# Interface mutations in a minibinder for an archaeal helix-turn-helix regulator

Target sequence: MEENLKKEIVQHITKNLLDIQILRIINKQPTWGYQIKKQIEAMSGLKIRHGALYPLLQKLENKGLITSQKQQQGKRTRKMYTLTEKEKNT

Starting binder sequence: QYEYEVIVIPYEGGNYLEVEKWKDKNGETYLFIEEQYDPNDPNPPPGEEIEYELTEENKPEIIKEIYKEFKDKLSKEALDEIAKMILQ

The target was a helix-turn-helix transcriptional regulator, or possibly one domain of it, from a Candidatus Bathyarchaeota archaeon. The site comprised target residues in helices (Y34, K37, K38, H50, G51, Y54, P55, Q58), strands (K70, R76, T77, R78, K79) and loops (W32, K47, R49, K75).

All structures and effects described here were computed, and none was measured. Each variant of the 88-residue minibinder was built from and compared with the template, meaning the best design up to that point. Residues belong to the binder unless assigned to the target.

## E48V

For the binder carrying E48V, predicted association with the target was disfavored relative to the starting template. The mutation replaced an acid in strand 4 with a small hydrophobic side chain. Neither design could be placed reliably on the target, so contacts could not explain the difference.

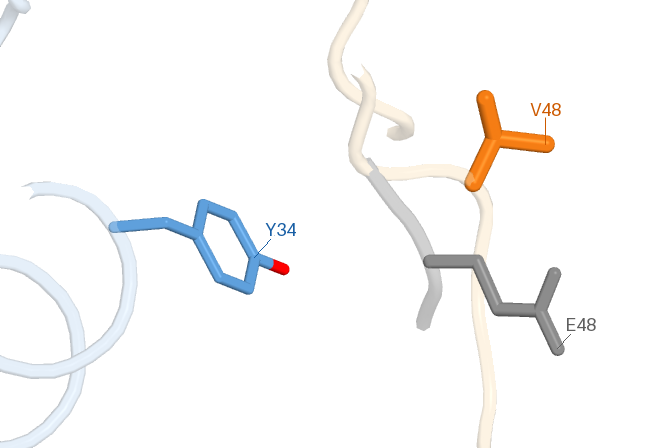
E48V and target Y34, with the old side chain in gray, the new one in orange and target residues in blue. Throughout, dashed lines are the polar contacts of just the one model drawn; the text follows the consensus of the predictions, so the two can differ.

## K25E+K64E

For predicted binding, K25E+K64E was beneficial, and this variant became the template. The binder now adopted a defined pose, in which loop residue E25 grazed target N62 and E64, in helix 1, had no persistent partner. Replacing two lysines with acids plausibly suited a site rich in lysine and arginine, although neither mutation was tested alone.

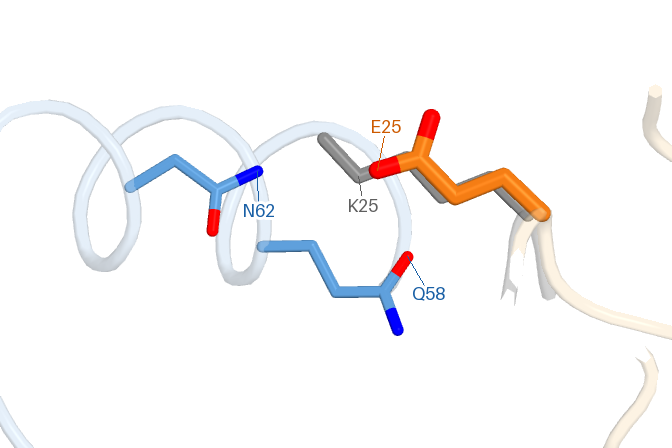
K25E with target Q58 and N62.

## E25H+E51L

The E25H+E51L variant was expected to bind less avidly than the template. E25 had made only marginal contact, whereas E51, in strand 4, had hydrogen-bonded to target Y54 and met target T77 through both packing and a backbone-to-backbone hydrogen bond. The variant had no dependable pose. Leucine cannot form a side-chain hydrogen bond, which may have mattered alongside the removal of two negative charges.

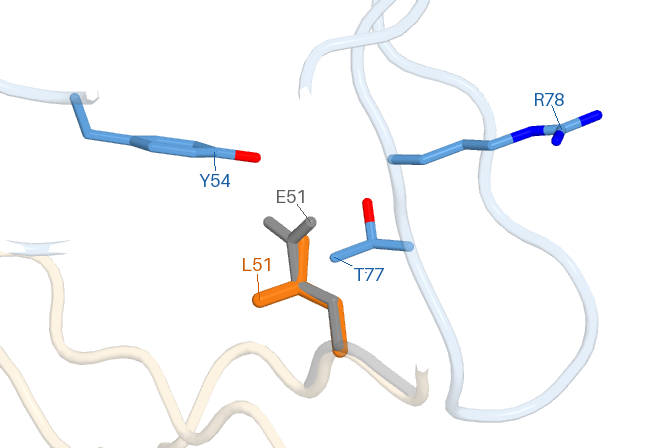
E51L superimposed on the earlier design's pose, with target Y54, T77 and R78.

## E48D+E51L

E48D+E51L, when placed in the template, shifted modelled binding unfavorably. E48 had only brushed target Y34, and aspartate retained its charge, yet the pose again became uncertain. Suspicion fell on E51L, which this variant shared with the previous one, but its effect was not isolated.

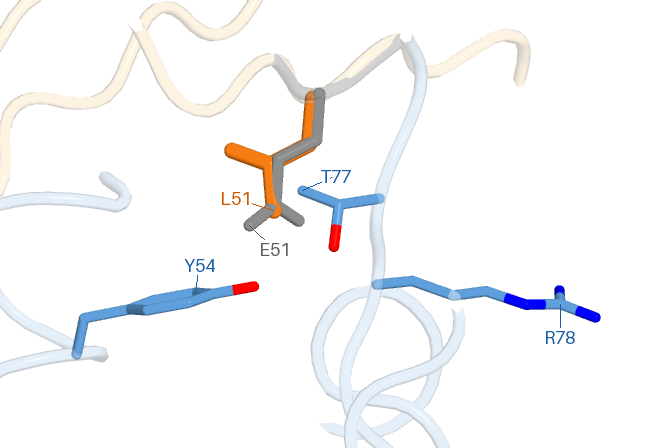
E51L overlaid on the earlier design's pose, beside target Y54, T77 and R78.

## E34D+I50L

E34D+I50L was predicted to reduce affinity compared with the template. In strand 3, E34 had formed salt bridges with target K37, K38 and K47 and a hydrogen bond with target Y34. In strand 4, I50 had rested against target R76. No reliable pose remained, perhaps because the shorter acid reached the lysines poorly or because the differently branched leucine fitted less well.

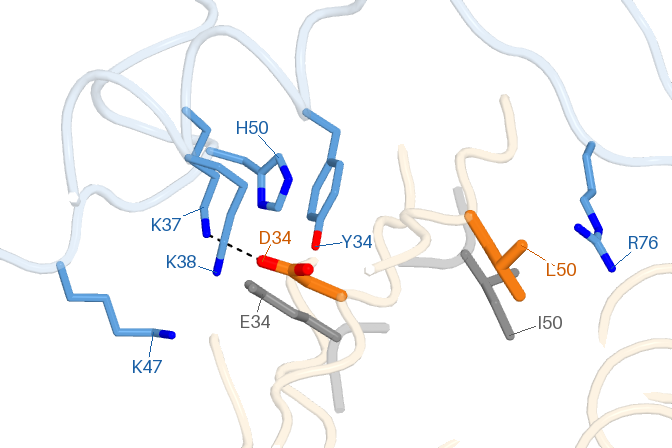
E34D+I50L with target Y34, K37, K38, K47, H50 and R76.

## E18Y+I62W

E18Y+I62W left the computed hold on the target far looser than the template's. E18, in strand 2, had paired with target K47 and R49, and I62, in helix 1, had lain against target K75. Tyrosine removed the charge needed for those salt bridges, while tryptophan added considerable bulk. Either change could explain why the variant lacked a settled pose.

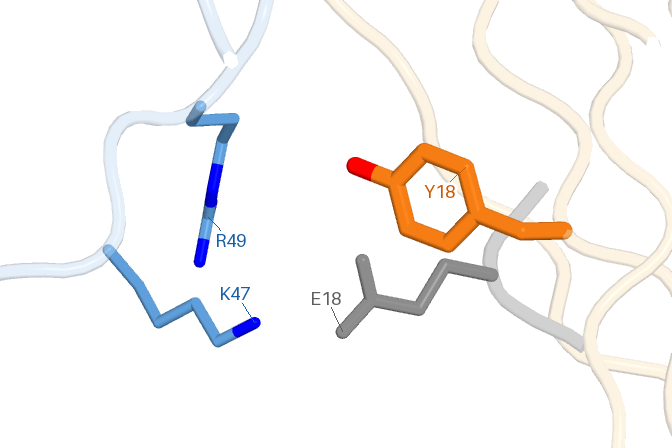
E18Y with target K47 and R49.

## Y30W

With Y30W, predicted association was strongly favored over that of the template, and the mutation was carried forward. In strand 3, Y30 had scarcely reached target K79, whereas W30 lay against target K70, T77 and K79. The larger indole probably covered the threonine and the aliphatic parts of the lysines more fully. Nearby, E28 gained a salt bridge with target K70, and E53 replaced E51 in packing against target T77. E34 lost its bridge to target K47.

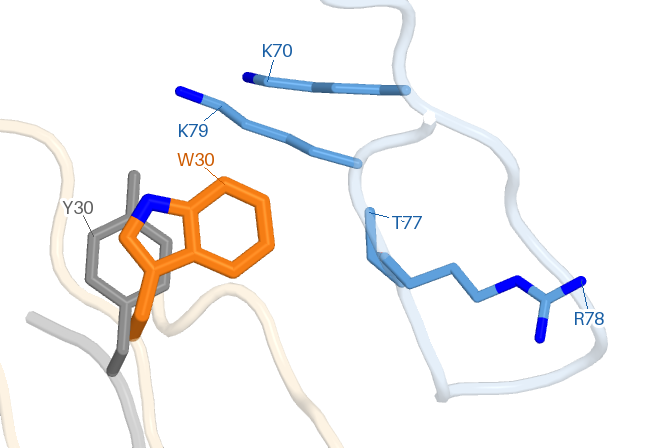
Y30W with target K70, T77, R78 and K79.

## W22I+E65D

For modelled binding, W22I+E65D was highly beneficial, and both mutations entered the template. In strand 2, W22 had contacted target Y54 and P55, whereas I22 contacted target H50 and Y54. In helix 1, D65 preserved the packing against target K75 and the salt bridge with target R76.

Y2 gained a hydrogen bond to the backbone of target G51, and D24 gained one to target Y54. Meanwhile, E20 lost a hydrogen bond to target H50, and E25 disengaged from target Q58 and N62. The smaller residue 22 may have let the sheet settle differently against the target helix, but a contribution from E65D could not be excluded.

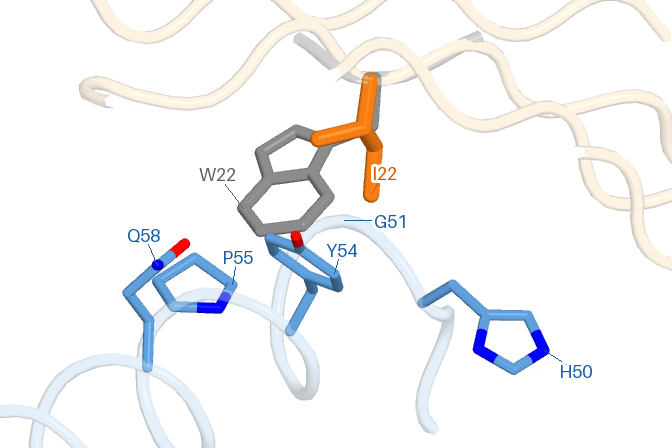
W22I with target H50, G51, Y54, P55 and Q58.

## E20W

The E20W variant was predicted to bind far less avidly than the template. E20, in strand 2, had hydrogen-bonded to the backbone of target H50 and G51. Tryptophan touched target R49, H50 and G51 but made neither bond, and the salt bridges from E18 to target K47 and from E34 to target K38 disappeared. Extra packing by Y2 and F32 apparently could not replace these polar interactions.

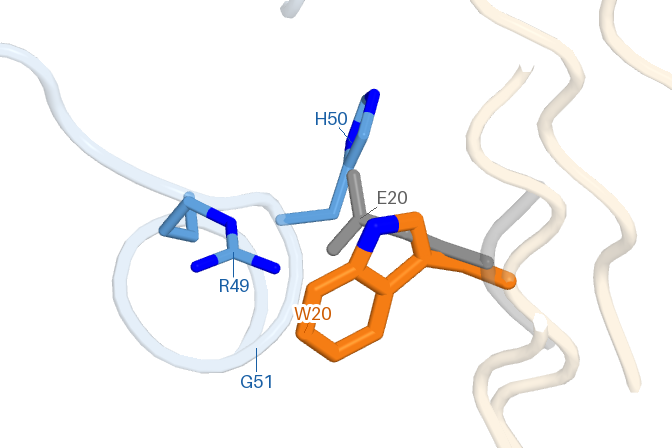
E20W with target R49, H50 and G51.

## I22L

Placed in the template, I22L left computed binding about where it was and was not adopted. Leucine kept the contact with target Y54 but not that with target H50, suggesting some latitude in the shape of this aliphatic side chain.

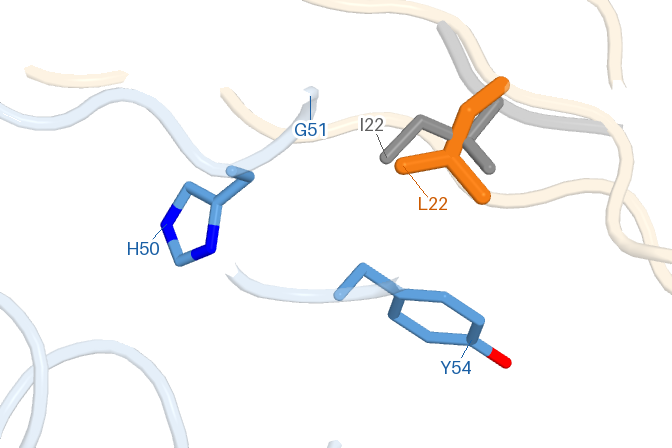
I22L with target H50, G51 and Y54.

## Y4T+E49N

Compared with the template, Y4T+E49N was predicted to lower affinity. In strand 1, Y4 had covered target G51, which threonine hardly reached. In strand 4, N49 stayed against target Y34 but lacked the packing and hydrogen bond that E49 had made with target H50. Both side chains were shorter, and either loss of reach could have been responsible.

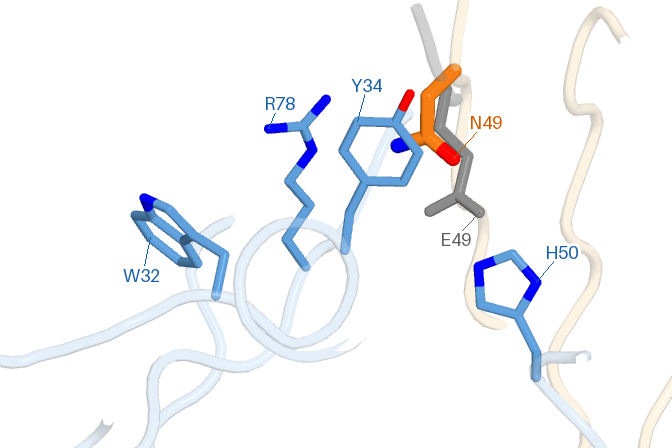
E49N with target W32, Y34, H50 and R78.

## Y2T+E28Q

Y2T+E28Q loosened the modelled hold on the target relative to the template. Threonine at loop position 2 lost both the hydrogen bond to the backbone of target G51 and the packing against target P55. In strand 3, neutral Q28 only skimmed target K70 and K79, with which E28 had formed salt bridges. The cost could not be divided between the two mutations.

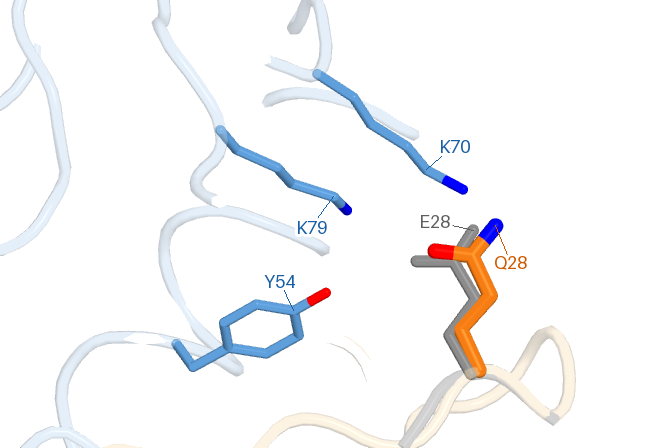
E28Q with target Y54, K70 and K79.

## V6L+I50M

For the binder carrying V6L+I50M, predicted association was on par with that of the template, which was retained. In strand 1, L6 made fuller contact with target R49 than valine had, and M50 lay against target R76 as isoleucine had. The added hydrophobic contact brought no evident net benefit.

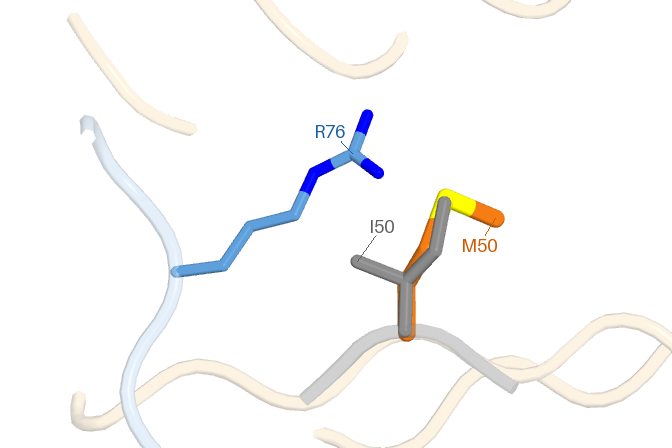
I50M with target R76.

## Y2P+E28R

For computed binding, Y2P+E28R was detrimental. Proline, like threonine, gave up the contacts of Y2 with target G51 and P55. R28 replaced two salt bridges with a positive charge near target K70, which was probably repulsive, and D24 lost its hydrogen bond to target Y54. Because positions 2 and 28 again changed together, their separate importance remained unresolved.

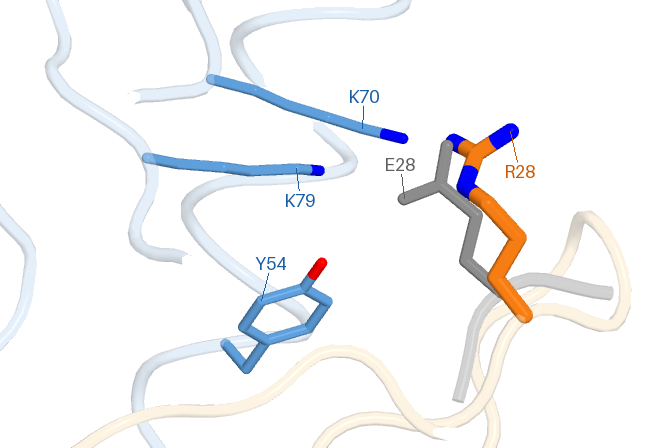
E28R with target Y54, K70 and K79.

## F32T+E64W

The F32T+E64W variant was expected to bind much less avidly than the template. In strand 3, T32 still touched target H50 and even added a hydrogen bond to it. E64 had by this stage formed a salt bridge with target K75, whereas W64 found no lasting partner. Loss of that charge pair, of the phenyl ring at position 32, or of both presumably outweighed the new bond.

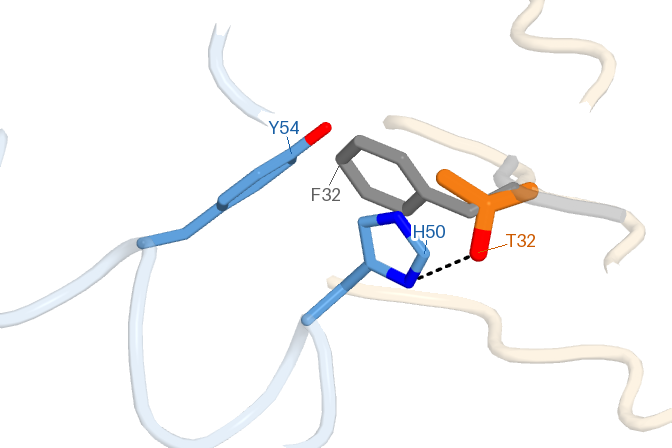
F32T with target H50 and Y54.

## Y4H

Y4H, introduced into the template, left predicted binding essentially unchanged and was not kept. Histidine lay against target G51 as tyrosine had, suggesting that either flat ring could cover the surface left exposed by glycine.

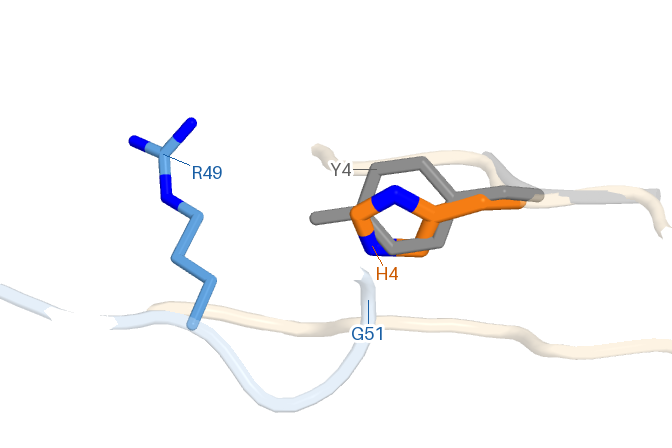
Y4H with target R49 and G51.

## E18D

E18D was predicted to preserve affinity, and the template stayed as it was. Aspartate maintained both salt bridges with target K47 and R49, so charge appeared to matter more than length here.

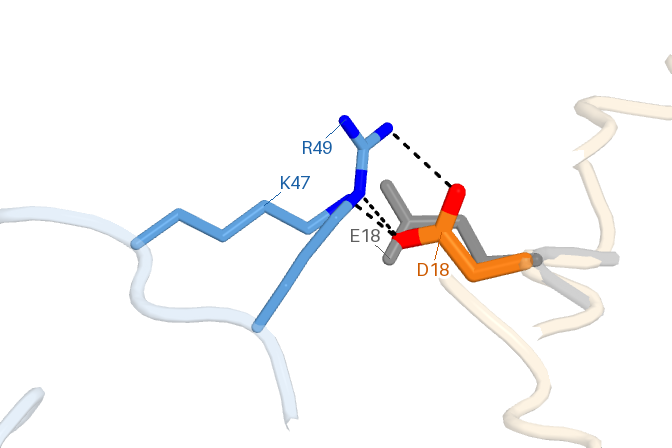
E18D with target K47 and R49.

## Final design and interface preferences

The best design was W22I+K25E+Y30W+K64E+E65D. It was predicted to bind far better than the starting sequence, and its interface was modelled with confidence.

Final binder sequence: QYEYEVIVIPYEGGNYLEVEKIKDENGETWLFIEEQYDPNDPNPPPGEEIEYELTEENKPEIIEDIYKEFKDKLSKEALDEIAKMILQ

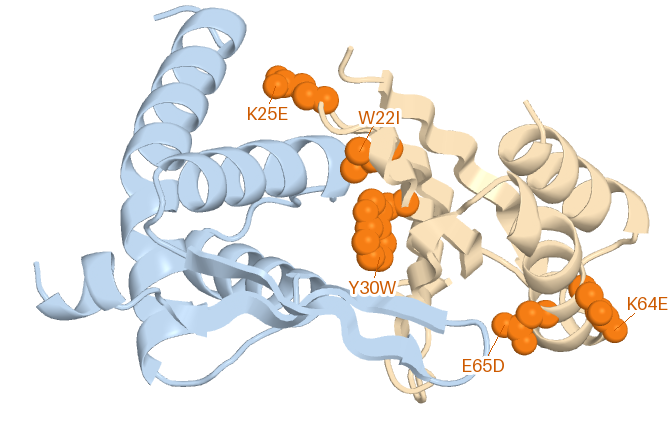
The final complex, with the target in pale blue, the binder in pale orange and side chains that differ from the start as orange spheres.

The predictions favored an acidic binder for this basic site. E18 paired with target K47 and R49, E34 with target K37 and K38, E28 with target K70 and K79, and E53 with target K70. From helix 1, E64 paired with target K75, and D65 and E69 with target R76. Hydrogen bonds to the target backbone came from E20 (to target H50 and G51), Y2 (to target G51) and the main chain of E51 (to target T77).

For packing, the preferred size depended on position. Tryptophan at position 30, against the target strands, gave the only gain traced to a single mutation. Isoleucine or leucine suited position 22 beside target Y54, tyrosine or histidine suited position 4 over target G51, and F32 and E49 both met target H50.

The predictions argued most directly against exchanging the backbone-binding E20 for a bulky aromatic residue. Paired mutations also cautioned against neutralizing or reversing the acids at positions 18, 28, 49, 51 and 64, and against shortening Y2, F32 or E34.